Client: The target is flagellar protein FliT from Chromobacteriaceae: MTSQTARSALAELIEQLEPLTRELLEAANLRDRPRFSSLYGRSEAHVQQLLKTLEQEGRDQLSDEQREALHRVLIVREETQRQLANWAGQVKDELRTLSKSSKLNRQYKG

The starting binder is this nanobody: QVQLQESGGGLVQPGGSLRLSCAASGFPFDGYYMSWVRQAPGEGREWVSYINPFGDRAYYADSVKGRFTIARDNVKNTLYLLMDSLKSDDTAVYYCARSDPLLALLDPYGLPGVWGQGTQVTVSS

Consultant: The structures and effects I describe are computed predictions, not measurements, and real binding may differ.

Client: Numbering sequentially along each chain, the first mutant has binder edits R57→Y and A58→T in CDR2. R57 rests against target E44, while A58 has no lasting contact. Would you expect the pair to loosen the binder's hold?

Consultant: No, it is predicted to tighten it, and this mutant becomes the incumbent, the design to build on. Y57 lies across target Y40, G41 and E44, and the backbone of T58 hydrogen-bonds to target Q48. The ring may cover this helix better than arginine, though neither edit can be credited alone.

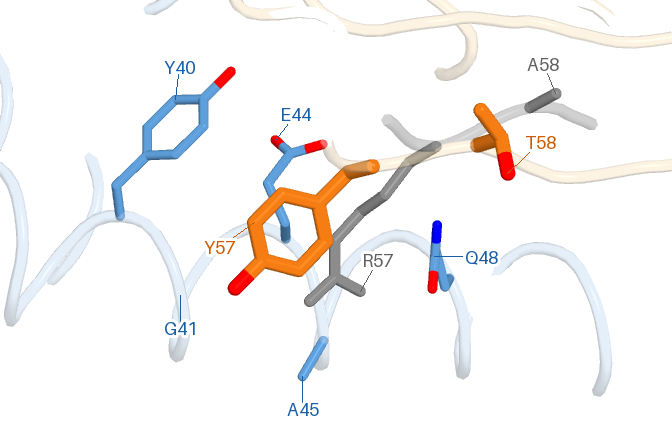
R57→Y and A58→T beside target Y40, G41, E44 and Q48, with old side chains gray, new ones orange and target residues blue. Only one of the repeated predictions is pictured each time, with dashes for its possible hydrogen bonds; the text goes by what most predictions agree on, which may be fewer bonds.

Client: Binder L102, in CDR3, touches target V47 and R77. Evaluate the effect of L102→I on affinity.

Consultant: Predicted affinity increases, so I102 joins the incumbent. It keeps both contacts and also reaches target L70, V73 and L74. Isoleucine branches closer to the backbone, a shape that probably fits this largely hydrophobic patch better.

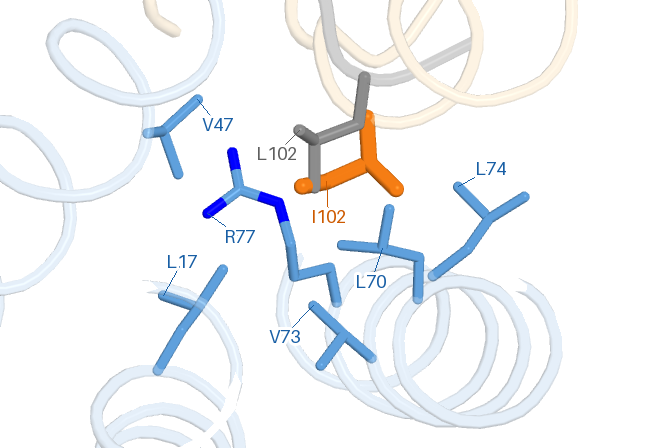
L102→I among target V47, L70, V73, L74 and R77.

Client: Binder Y59 lies against target Q48 and L51 and hydrogen-bonds to E55 and the K52 backbone. Binder P101 touches target V47. Do Y59→L and P101→D weaken the interaction?

Consultant: Yes, the predicted interaction is far weaker, and the incumbent stays. The mutant cannot be placed reliably on the target, so there are no new contacts to interpret. Losing tyrosine's hydrogen bonds or putting a charge beside a valine could each be responsible.

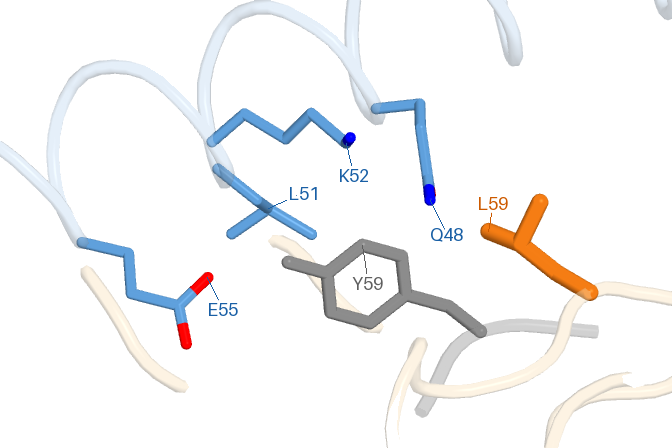
Y59→L with target Q48, L51, K52 and E55.

Client: In CDR1, binder Y32 leans on target Q81. Would you expect Y32→G to loosen the hold?

Consultant: No, the modelled hold is about the same, and the incumbent is kept. Glycine only grazes target Q81, which suggests that the tyrosine contact contributes little.

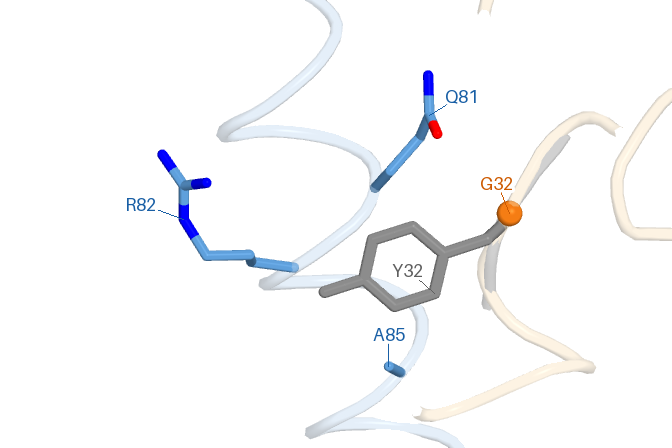
Y32→G near target Q81, R82 and A85.

Client: Evaluate the effect on affinity of Y32→T, which replaces that same ring beside target Q81.

Consultant: There is no discernible effect on predicted affinity, so Y32 remains. Threonine hardly reaches target Q81 either, again suggesting that this position tolerates a smaller residue.

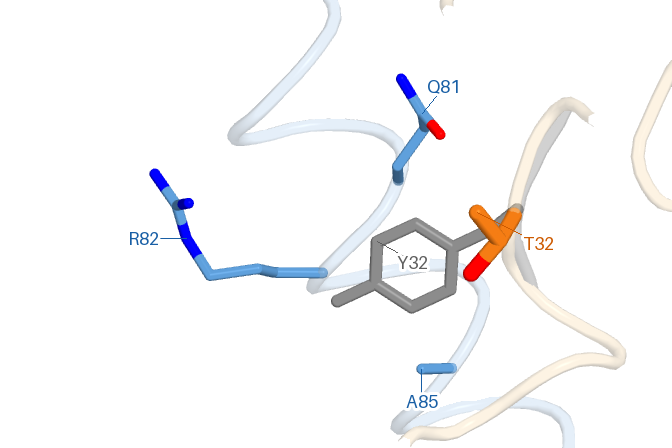
Y32→T near target Q81, R82 and A85.

Client: Binder G31 skims target Q81, L84 and A85, while binder Y57 covers target Y40 and E44. Do G31→V and Y57→R weaken the interaction?

Consultant: Yes, they are predicted to weaken it, and neither is kept. V31 meets target A85, but R57 makes only glancing contact, and binder Y50 loses its hydrogen bonds to target E44 and Q48. That fits a preference for tyrosine at 57, although the valine may also cost something.

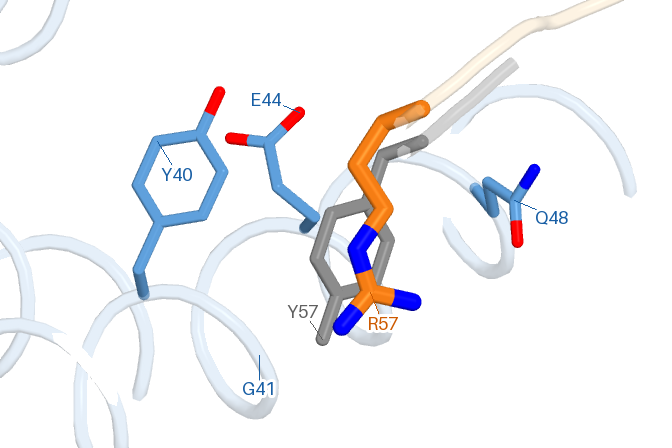
Y57→R beside target Y40, G41, E44 and Q48.

Client: Binder Y32 touches target Q81, and binder L106 sits against target R67, L70 and H71. Would you expect Y32→N with L106→G to loosen the hold?

Consultant: Yes, the computed hold loosens, so the incumbent stands. N32 has no stable contact, and G106 retains only a backbone hydrogen bond to target R67. Since other small residues are tolerated at 32, the missing leucine is the likelier cause, though that edit is not isolated.

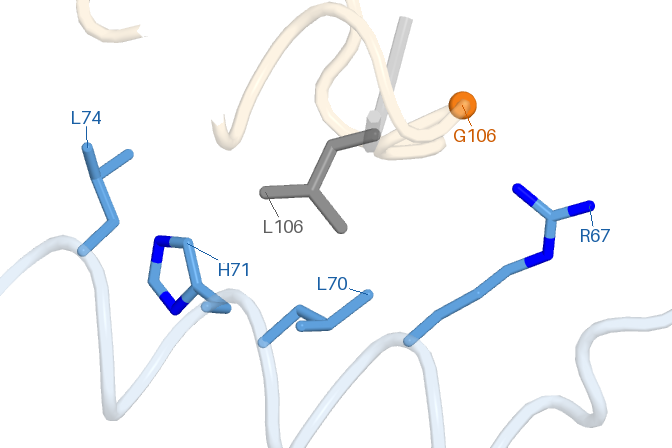
L106→G with target R67, L70, H71 and L74.

Client: Binder Y59 contacts target Q48, L51, K52 and E55. Evaluate the effect of Y59→K on affinity.

Consultant: Predicted affinity decreases sharply, and the edit is dropped. Despite its opposite charge, lysine scarcely reaches target E55. Binder Y57 also loses target E44, and binder T58 its backbone bond to target Q48. The tyrosine seems to seat this whole stretch of CDR2 in a way that a flexible chain cannot.

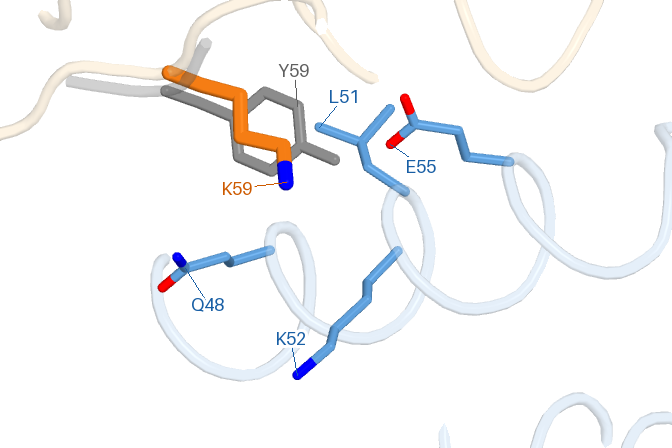
Y59→K with target Q48, L51, K52 and E55.

Client: Binder D100 touches target L74, forms a salt bridge with R77 and hydrogen-bonds to Q81. Binder L105 nestles among target L50, L51, L54 and L70. Do D100→W and L105→V weaken the interaction?

Consultant: Yes, the modelled interaction weakens greatly, and both are discarded. The binder shifts position, with W100 lying against target R77 without a salt bridge and V105 reaching only target L51 and L54. Lost charge pairing and a poorly filled leucine patch are both plausible causes.

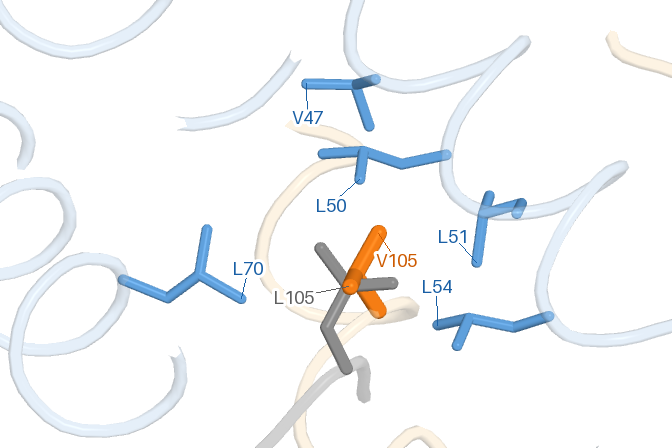
L105→V among target L50, L51, L54 and L70.

Client: Binder Y32 rests on target Q81, while binder P108, in CDR3, has no consistent target contact. Would you expect Y32→F with P108→G to loosen the hold?

Consultant: No, the predicted hold tightens, and this mutant becomes the incumbent. F32 touches target Q81 and R82. G108 makes no steady contact, but its neighbour D107 now meets target R59. Binder Y59 loses its hydrogen bond to target E55, so that bond looks dispensable. The gain could come from the ring's fit, a freer loop or both.

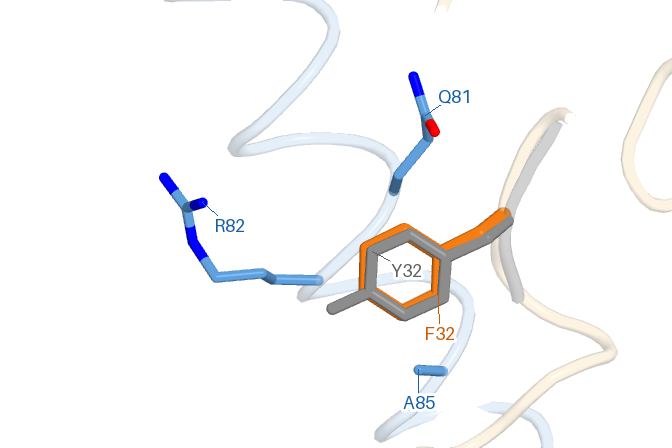
Y32→F near target Q81, R82 and A85.

Client: With binder D107 against target R59, evaluate the effect of D107→W on affinity.

Consultant: Computed affinity decreases, so D107 stays. Tryptophan merely brushes target R59, and binder F32 and Y33 each lose a contact with target Q81. A small acidic side chain probably suits the arginine's surroundings better than a bulky ring.

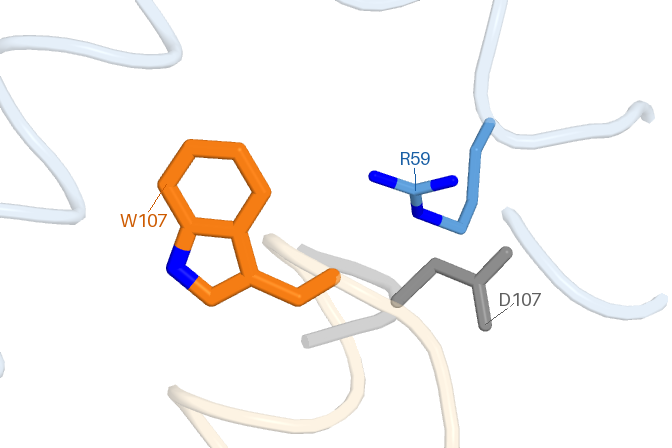
D107→W beside target R59.

Client: Binder Y59 now lies along target Q48, L51 and K52, hydrogen-bonding to the K52 backbone. Does Y59→W weaken the interaction?

Consultant: Yes, it is expected to weaken it, and the incumbent is unchanged. W59 keeps only target L51, and binder Y50 loses its hydrogen bond to target E44. Being aromatic is apparently not enough, and tyrosine's size and hydroxyl may both matter.

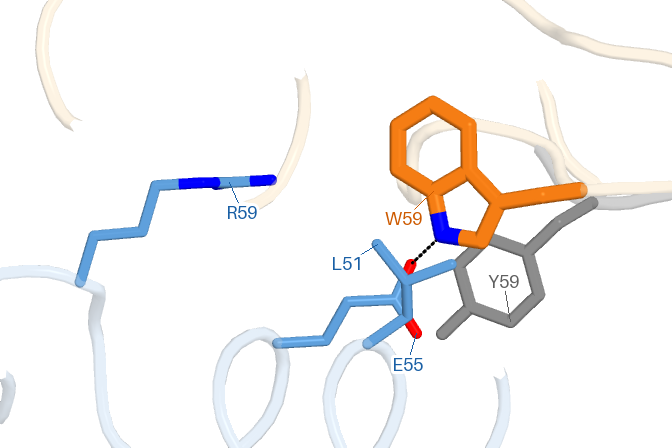
Y59→W near target L51, E55 and R59, with the old binder laid onto the new pose.

Client: Binder D30 forms a salt bridge with target K92, and binder Y59 spans target Q48, L51 and K52. Would you expect D30→E with Y59→V to loosen the hold?

Consultant: Yes, the predicted hold is much looser, so neither carries forward. E30 touches target A88 and gives up the salt bridge, while V59 reaches only target Q48. The other replacements at 59 make valine a strong suspect, but the lost bridge may contribute.

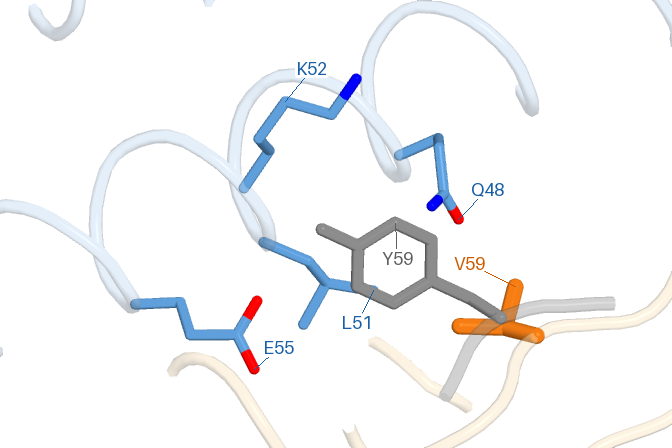
Y59→V with target Q48, L51, K52 and E55.

Client: Binder D30 pairs with target K92, and binder I102 contacts target L70, V73, L74 and R77. Evaluate the effect of D30→S with I102→L on affinity.

Consultant: Modelled affinity decreases, and the incumbent stays. S30 loses the salt bridge and just grazes target A88. L102 picks up target V47 but loses L70 and V73. This agrees with the earlier preference for isoleucine, leaving serine's share uncertain.

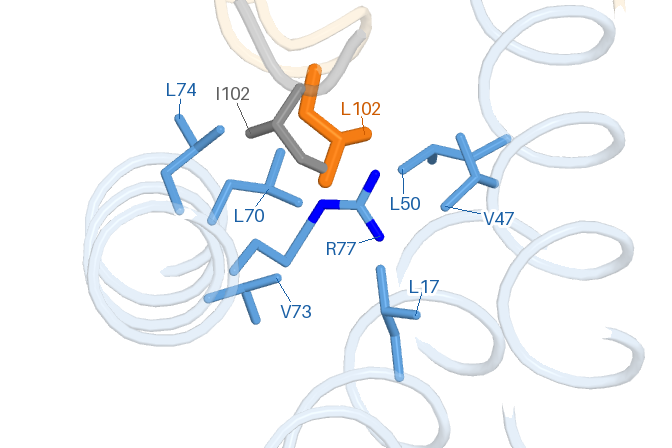
I102→L among target V47, L70, V73, L74 and R77.

Client: In CDR1, binder P28 touches target A85. Does P28→D weaken the interaction?

Consultant: No, the predicted interaction is essentially unaffected, and P28 is retained. Aspartate also touches target A85, so this contact does not seem to depend on proline.

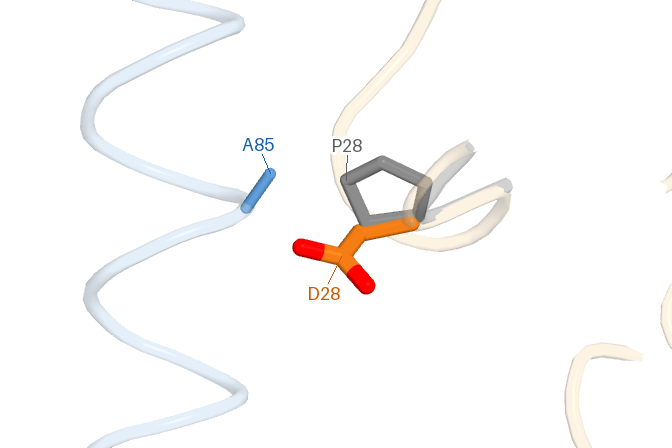
P28→D beside target A85.

Client: Binder Y50 hydrogen-bonds to target E44 and Q48 and touches L51, while binder N52 hydrogen-bonds to target Y40. Would you expect Y50→R with N52→L to loosen the hold?

Consultant: Yes, the computed hold loosens severely, and both are rejected. R50 bonds to target Y40 and forms a salt bridge with E44, but sits near the target's positive R77. L52 rests on target F36 and Y40. Binder Y33 loses its hydrogen bonds to target Y40 and E44, so a disrupted polar network and charge repulsion may outweigh the new contacts.

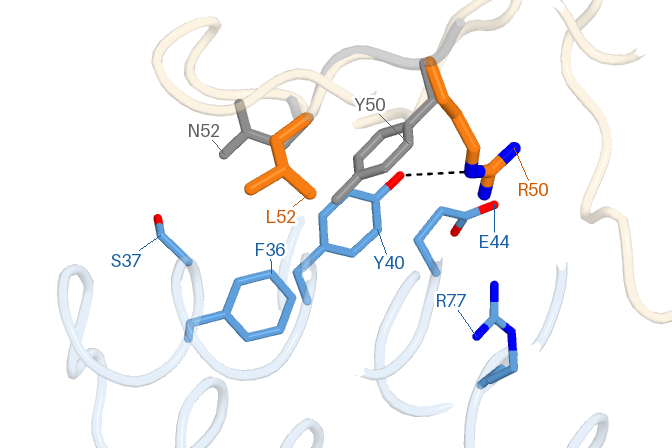
Y50→R and N52→L near target F36, Y40, E44 and R77, with the old binder laid onto the new pose.

Client: Which design is best overall?

Consultant: The incumbent, carrying Y32→F, R57→Y, A58→T, L102→I and P108→G, is predicted to bind far better than the start: QVQLQESGGGLVQPGGSLRLSCAASGFPFDGFYMSWVRQAPGEGREWVSYINPFGDYTYYADSVKGRFTIARDNVKNTLYLLMDSLKSDDTAVYYCARSDPILALLDGYGLPGVWGQGTQVTVSS

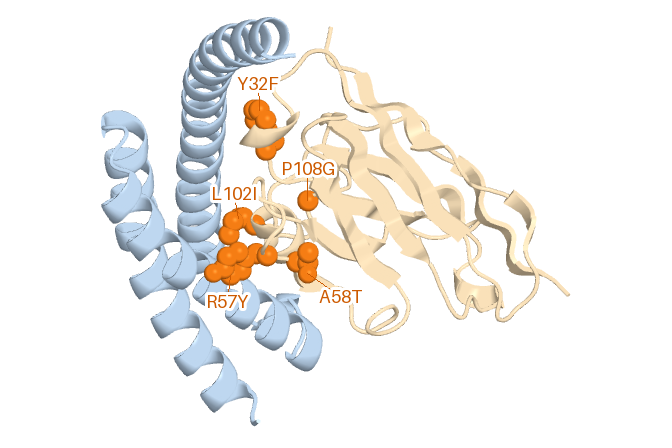
The final complex, with the target pale blue, the binder pale orange and side chains that differ from the start as orange spheres.

Client: What does this target want from a binder?

Consultant: The predictions favor well-fitted hydrophobic side chains in CDR3 against the target's leucine-rich helices: isoleucine at 102 and, judging from paired edits, leucines at 105 and 106. In CDR2, they favor tyrosine at 59 over every replacement tried, and probably Y57 with T58.

They also appear to favor a polar network joining binder Y33, Y50 and N52 to target Y40, E44 and Q48, and binder aspartates at 30, 100 and 107 facing target K92, R77 and R59, respectively. Binder positions 28 and 32 are more forgiving, though F32 with G108 is preferred.

The predictions argue against replacing binder Y59 or putting tryptophan at 107. Less directly, they disfavor shrinking the binder's leucines at 105 and 106, breaking its salt bridges or bringing a positive charge near target R77.